Side-chain swaps in a nanobody against a bacterial Rieske protein

The target was a bacterial Rieske 2Fe-2S domain-containing protein: MGKSRENKRKPPREGRTITVGRAESVPVGRGATVKMKDGSEIALFNVGGQFHAIENFCPHKGYPIADSRLYGNIVECEHHGWRFDVRNGECYTKAGCSLERFDVAIEDGWIRITI

The starting binder was a nanobody (VHH), numbered here sequentially along its chain: QVQLVESGGGLVQAGGSLKVSCAASGRTFSDLAMAWFRQAPGKEREFVSGIDWDGDTYYADSVKGRFTISRDNTKNTVSLQMDSLKPEDTAVYYCAARPPPYLSGYSAGGYDYWGQGTQVTVSS

The predicted pose of the binder on its target:
Amino acid sequence: MGKSRENKRKPPREGRTITVGRAESVPVGRGATVKMKDGSEIALFNVGGQFHAIENFCPHKGYPIADSRLYGNIVECEHHGWRFDVRNGECYTKAGCSLERFDVAIEDGWIRITI
Amino acid sequence: QVQLVESGGGLVQAGGSLKVSCAASGRTFSDLAMAWFRQAPGKEREFVSGIDWDGDTYYADSVKGRFTISRDNTKNTVSLQMDSLKPEDTAVYYCAARPPPYLSGYSAGGYDYWGQGTQVTVSS
């Protein structure tokens, strides 16, 4: 993966909550990309009606994971099969390669993420 | 704020091509997600195509492979090239915009700014 994906890593921590869209825009069993003004990204997943958010940057080669196959709580990067638990960012494929997790809340049908 | 003005609509025969354009003014175009929606008489407005500020593109299944969205940040325009047009593509086409942060690709209800629309009519 090239250097073009480096600016799409996670947003810096600021201790604030952002509103990113409607919960119904992400069907159960699917993911979506949150695009930030600074070019960073967050991967958002709807697992059984519960939303989880992690980095949208597979540490292997920087591929996005938000649109990858989701099997229960496990997302599998489609390029090289790296697997992550979307609830906490844990990498099941290689130790030390876990992704940061972000708190997500649904308020009046709106998706709120704390960054 | 942002003002959006569509142009390029018209009458075209089935199988033909048409390009619609949207000019944006008022704020920096380069940080906006842009989209095209359409509405036929008696139907709900539907998403057609979108392009993020960084150039990622998205298409409704009904137009994928036939329509191409593009943006020109130097001219503050977004365009939709429509090829292989069918009578069911007949609609008023609307340009829409939203600033980040946003969910990529999908939300019809998340756009803050809308144009007045341009009519596209495809005859058999």
């Amino acid at each position: 993966m090239g250097k073009s994906r480096e600016n799409k890593r996670k947003p810096p921590r600021e201790g604030r909550t952002i509103t990113v869209g409607r919960a119904e825009s992400v069907p159960v069993g699917r993911g979506a990309t949150v695009k930030m003004k600074d070019g960073s990204e967050i991967a958002l997943f709807n697992v059984g009606g519960q939303f989880h958010a992690i980095e949208n940057f597979c540490p292997h080669k920087g591929y996005p994971i938000a649109d990858s196959r989701l099997y229960g709580n496990i997302v599998e990067c489609e390029h090289h099969g790296w697997r992550f638990d979307v609830r906490n960012g844990e990498c099941y494929t290689k130790a030390g390669c876990s992704l940061e997790r972000f708190d997500v809340a649904i308020e009046d049908g709106w998706i709120r993420i704390t960054i | 704020q942002v003002q959006l003005v569509e142009s390029g609509g018209g009458l075209v025969q089935a199988g033909g091509s048409l390009k619609v354009s949207c000019a944006a003014s008022g704020r920096t175009f380069s940080d906006l997600a842009m989209a095209w929606f359409r509405q036929a008489p008696g139907k709900e407005r539907e998403f057609v195509s979108g392009i993020d500020w960084d150039g990622d593109t998205y298409y409704a299944d009904s137009v994928k492979g036939r329509f191409t969205i593009s943006r020109d940040n130097t001219k503050n325009t977004v365009s939709l090239q429509m090829d292989s047009l069918k009578p069911e593509d007949t609609a008023v086409y609307y340009c829409a915009a939203r600033p980040p942060p946003y969910l990529s690709g999908y939300s019809a209800g998340g756009y803050d700014y809308w144009g007045q629309g341009t009519q596209v009519t495809v005859s058999s």

The site centred on two target strands, I18 to G21 and A32 to M36, and the loop carrying K37. The binder's CDR3, from P100 to S104, lay along these strands and made backbone hydrogen bonds to V20, T33 and K35. In CDR2, D52, D54 and D56 formed salt bridges with target K35, while D31 in CDR1 paired with target K37.

All structures and binding effects described here were computed, not measured. Each trial swapped binder residues in the baseline, the best design up to that point.

In trial 1, P100Y+S104T appeared to leave predicted affinity much lower. Binder P100 had rested against target K37, and S104 against T33 and K35, with a backbone hydrogen bond to T33. Both swaps added bulk, but the variant had no reliable pose, and neither could be singled out.

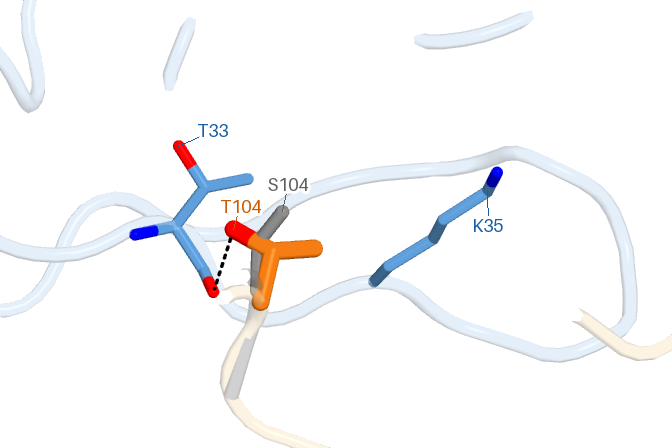
S104T beside target T33 and K35, with the old side chain gray, the new one orange and target residues blue. Here and below, any dashes link polar atoms that lie close in one sampled model; the description keeps to bonds found in a majority of the models.

In trial 2, the D52E variant showed essentially unchanged predicted binding. The longer acid kept the salt bridge to target K35 but no longer packed against it. Binder D54 and D56 lost their bridges to that lysine, and D54 escaped the like charge of target E41, so losses and gains may have cancelled. The starting design remained the baseline.

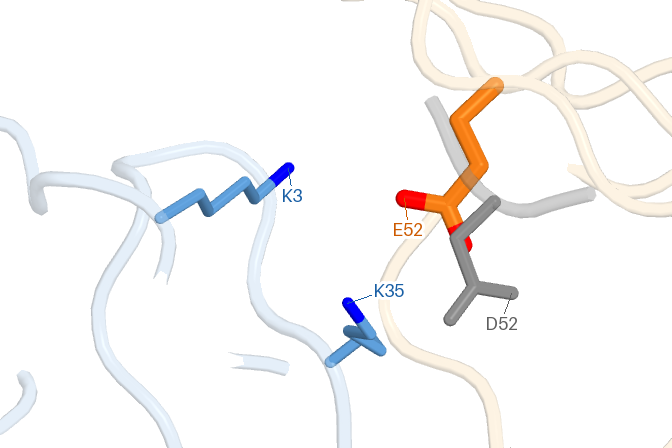
D52E with target K3 and K35.

In trial 3, the computed effect of Y58N+L103S was that binding became far weaker. Binder Y58 had only grazed target K35, whereas L103 lay against V20 and G21 and bonded to the V20 backbone. No dependable pose emerged. Losing a hydrophobic side chain on that nonpolar patch was a plausible cause, though the pairing left this open.

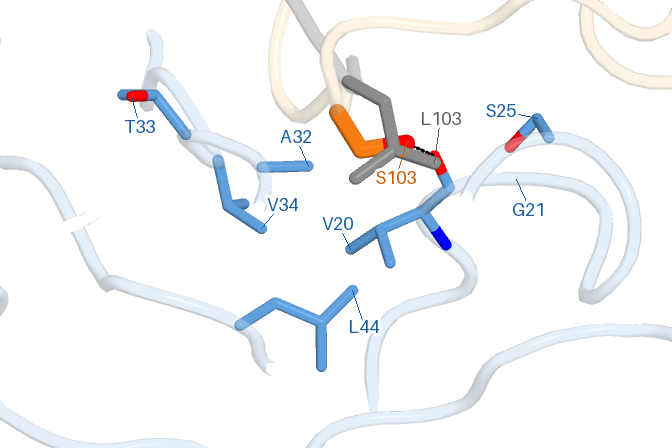
L103S among target V20, G21, V34 and L44.

In trial 4, D52Q+P101E seemed to leave modelled affinity far lower. Glutamine removed the charge that had paired with target K35, and glutamate put a charge where binder P101 had touched the hydrophobic I18 and M36. Either could have been costly, and the complex could not be modelled with confidence.

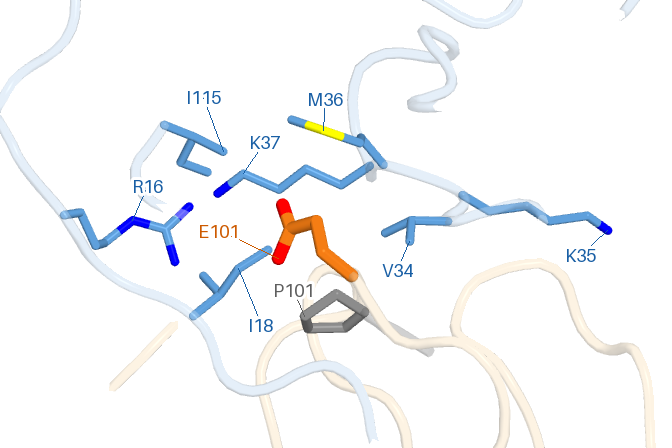
P101E near target I18, V34 and M36.

In trial 5, the P100N+Y102N variant showed poorer predicted binding. Binder P100 had contacted target K37, and Y102 had lain along K35 while bonding to its backbone. Asparagine offers less nonpolar surface to a lysine's carbon chain than either ring, which might explain the decline, but the pose was too uncertain to tell.

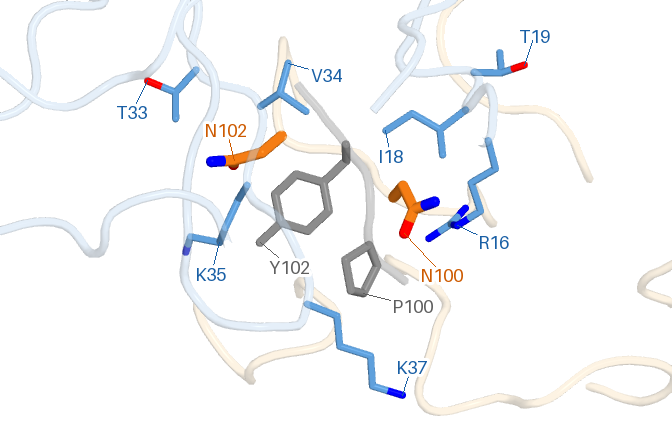
Y102N and P100N with target I18, T19, K35 and K37.

In trial 6, the expected effect of L103K was much weaker binding. This lone swap placed a charge where leucine had covered target V20 and G21. The variant found no convincing pose, suggesting that the patch needed a hydrophobic partner.

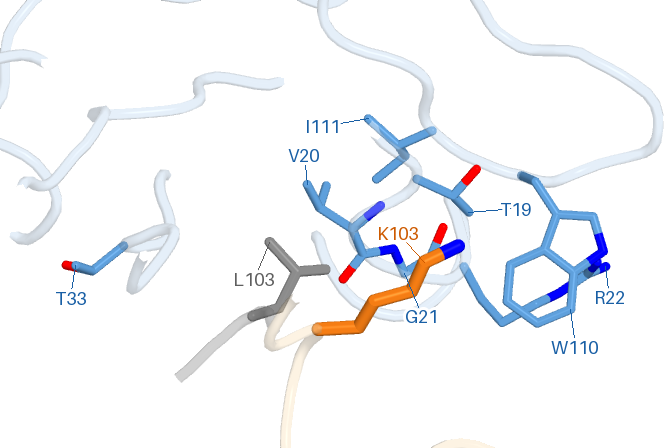
L103K laid onto the earlier design's pose, near target V20, G21 and R22.

In trial 7, D52N appeared to leave predicted affinity sharply lower, with no trustworthy pose. Asparagine is about the size of aspartate but cannot form a salt bridge with target K35. Since glutamate had been tolerated, the negative charge at binder position 52 probably mattered more than side-chain length.

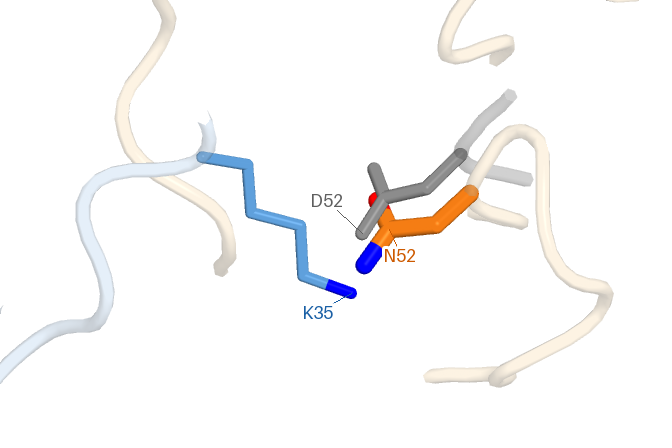
D52N beside target K35.

In trial 8, the L103I variant showed better predicted binding. Isoleucine kept leucine's backbone bond to target V20 and its packing on V20 and G21, and also reached L44. Branching nearer the backbone may have fitted this hydrophobic patch better, and it generally suits an extended chain. L103I entered the baseline.

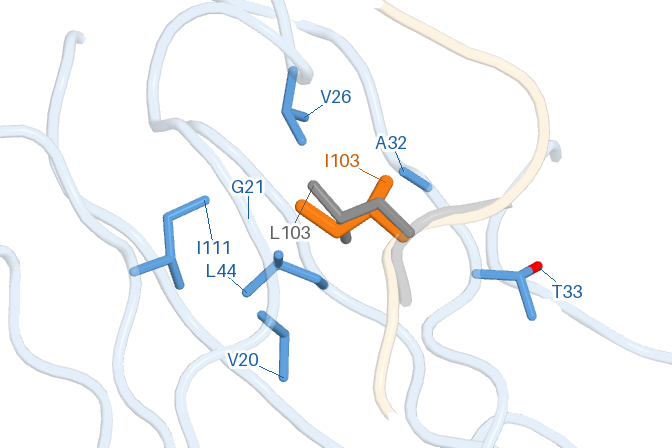
L103I among target V20, G21, A32 and L44.

In trial 9, the modelled effect of D52E+P100Y was that binding grew far stronger. Tyrosine lay against target M36 and K37, as proline had in the baseline, while E52 packed on K35 without the former salt bridge. Binder S30 gained a hydrogen bond to K37, and Y58 gained one to K35. Binder W53 left target G39, and D54 moved away from K35 and E41.

D52E alone had been neutral on the starting design, which hinted that tyrosine's broad ring contributed. Yet P100Y had fared badly alongside S104T, so its benefit may have depended on its neighbours. Both swaps were carried forward.

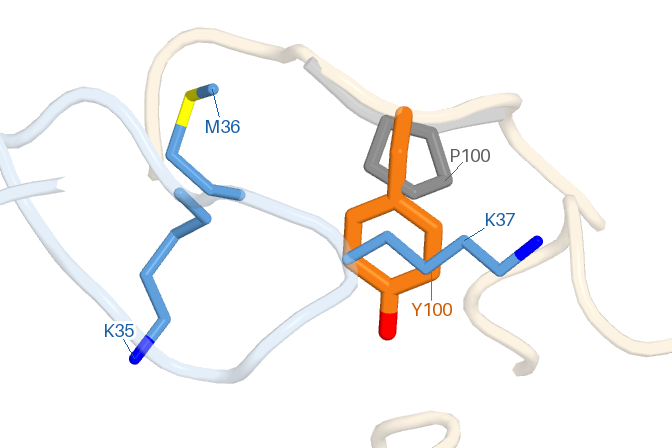
P100Y against target K35, M36 and K37.

In trial 10, D56Y+P101N seemed to leave computed affinity much lower. In the new baseline, binder D56 formed a salt bridge with target K8, and P101 sat on I18 and V20. The swaps removed both that charge and a rigid nonpolar ring, and without a credible pose their effects could not be separated.

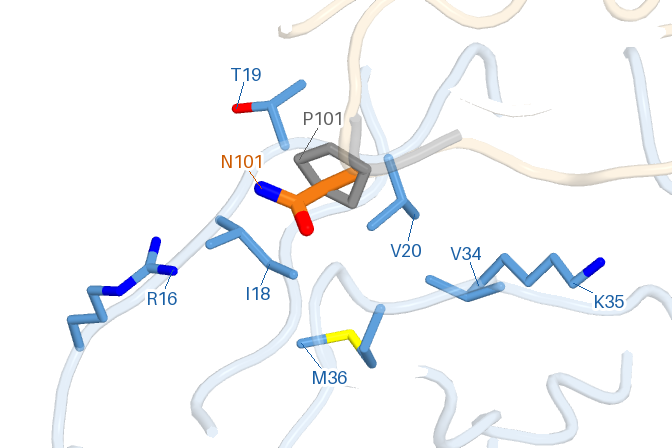
P101N near target I18, V20 and M36.

In trial 11, the S30A variant showed about the same predicted binding. Alanine lost serine's hydrogen bond to target K37 and only brushed the lysine. That bond was evidently worth little, perhaps because binder D31 already paired with K37. The baseline kept S30.

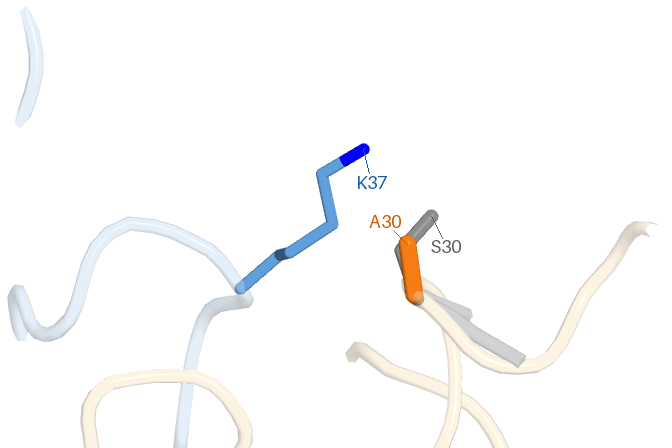
S30A beside target K37.

In trial 12, the expected effect of Y100I+S104R was weaker binding. Isoleucine still packed on target M36 and K37 and also touched K35. Arginine kept serine's backbone bond and packing with T33, but brought a positive charge close to K35. The hydrogen bonds from binder S30 and Y58 also disappeared. Charge repulsion, the missing aromatic ring or both could have been responsible.

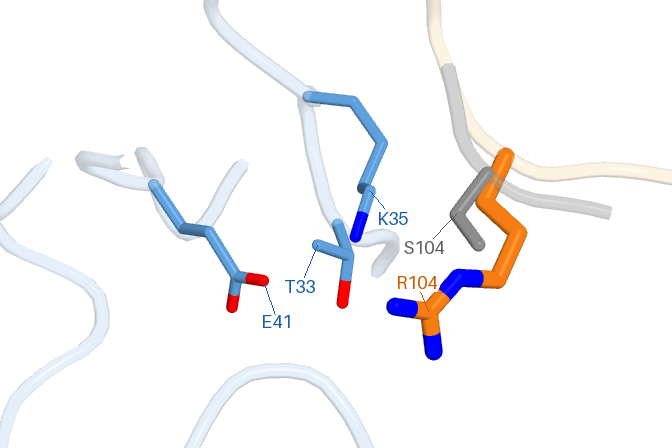
S104R with target T33, K35 and E41.

In trial 13, D54V+S104V appeared to leave predicted affinity higher. Binder position 54 exchanged a salt bridge to target K8 for packing against D38, so removing an acid near another acid may have helped. V104 made the same contacts with T33 as serine had, though valine's preference for extended backbone could have steadied the pairing. Neither swap was tested alone, and both joined the baseline.

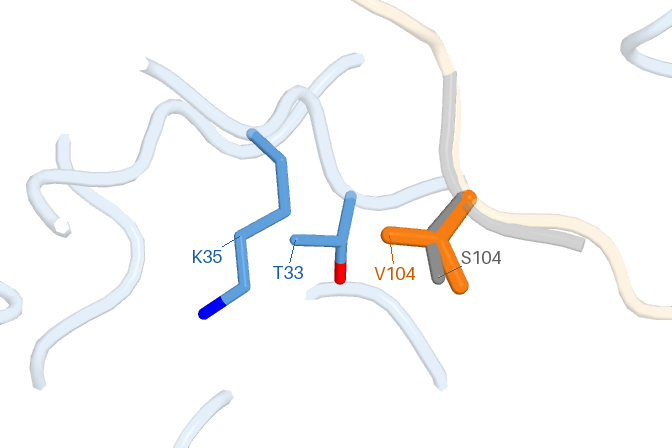
S104V with target T33 and K35.

In trial 14, the S30T+Y100F variant showed poorer modelled binding. Threonine kept the hydrogen bond to target K37 and added one involving backbone. Phenylalanine stayed on M36 and K37 but lost tyrosine's contact with K35. Given the tolerance of alanine at position 30, the missing tyrosine hydroxyl was the likelier cause, although threonine's extra bulk could not be excluded.

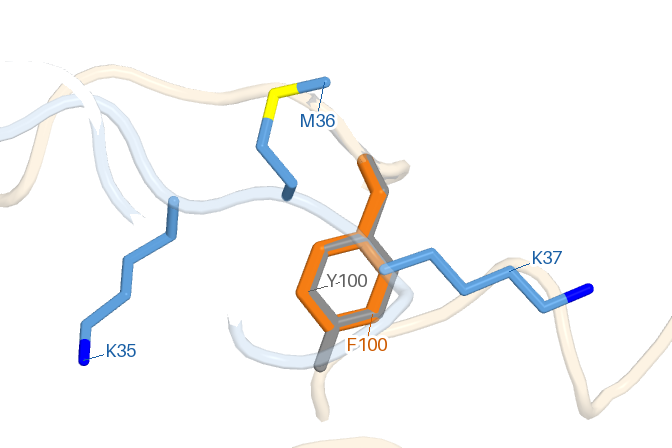
Y100F against target K35, M36 and K37.

In trial 15, the computed effect of P101S was far weaker binding, and the pose became unreliable. Proline had packed on target I18 and V20 while restricting the CDR3 backbone, and serine probably served neither role well. This lone swap agreed with the paired trials that had put glutamate or asparagine there.

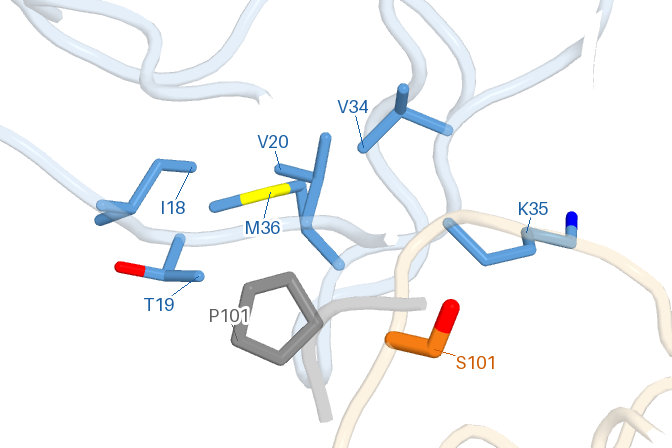
P101S laid onto the earlier design's pose, near target I18, V20 and M36.

In trial 16, D31Y seemed to leave predicted affinity lower. Tyrosine packed on target K37, but the aspartate's salt bridge was gone, as was the hydrogen bond from binder S30. Since that hydrogen bond had been dispensable earlier, the lost charge pairing was the more probable explanation.

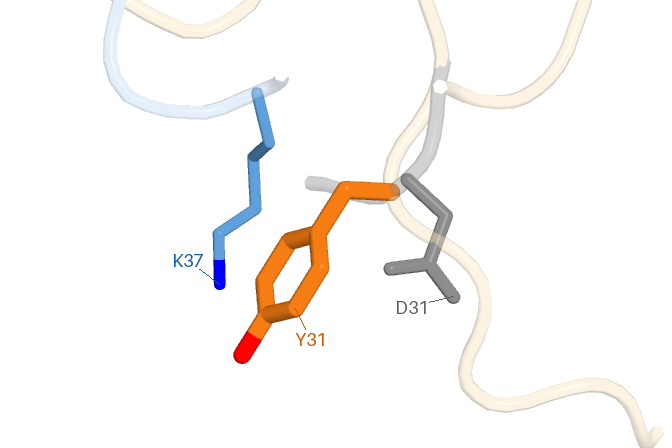
D31Y beside target K37.

In trial 17, the Y102F+V104R variant showed roughly unchanged predicted binding. Phenylalanine preserved the backbone bond and packing with target K35, suggesting that the hydroxyl at 102 was not essential. Arginine kept the contacts with T33 and packed on K35, near its like charge, but this time also formed a salt bridge with target D67. Binder E52 gained a bridge to K35, while I103 lost touch with G21. These changes may have balanced out, and neither swap was kept.

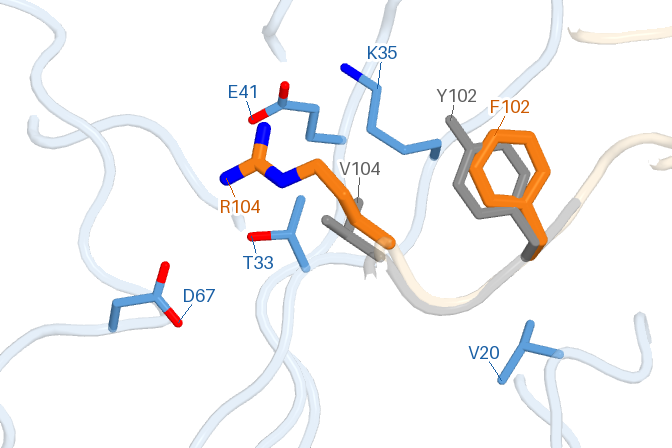
V104R and Y102F with target T33, K35, E41 and D67.

The best design overall was the one from trial 13, carrying D52E+D54V+P100Y+L103I+S104V. It had a confidently modelled interface and far better predicted binding than the start.

Its sequence was: QVQLVESGGGLVQAGGSLKVSCAASGRTFSDLAMAWFRQAPGKEREFVSGIEWVGDTYYADSVKGRFTISRDNTKNTVSLQMDSLKPEDTAVYYCAARPYPYIVGYSAGGYDYWGQGTQVTVSS

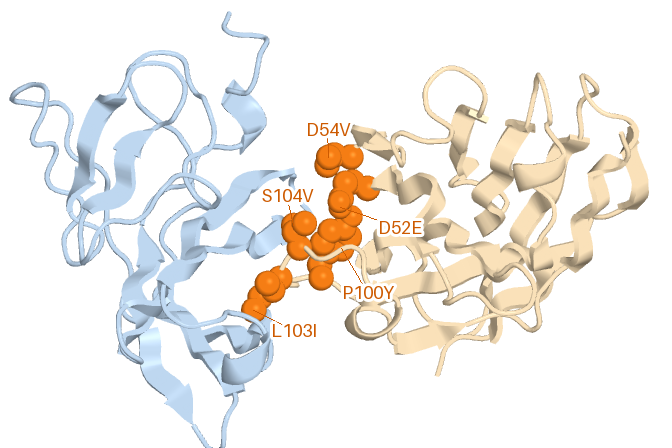
The final complex, with the target pale blue, the binder pale orange and the side chains that differ from the start as orange spheres.

For this target, the predictions favored a CDR3 that bonded through its backbone to V20, T33 and K35 and covered the nearby nonpolar surface. That meant proline at binder position 101 over target I18 and V20, and a hydrophobic residue at 103, with isoleucine ahead of leucine. On evidence from paired swaps, they also favored tyrosine at 100 across K35 to K37, an aromatic ring at 102 along K35, and valine at 54 and 104.

Around the target's lysines, the predictions favored acids at binder position 31, facing K37, and at 52, near K35, although E52 made no salt bridge in the final model. D56, paired with target K8, was only replaced alongside another swap, while position 30 tolerated alanine. The changes to avoid were polar or charged side chains at 101 and 103 and the loss of negative charge at 31 or 52.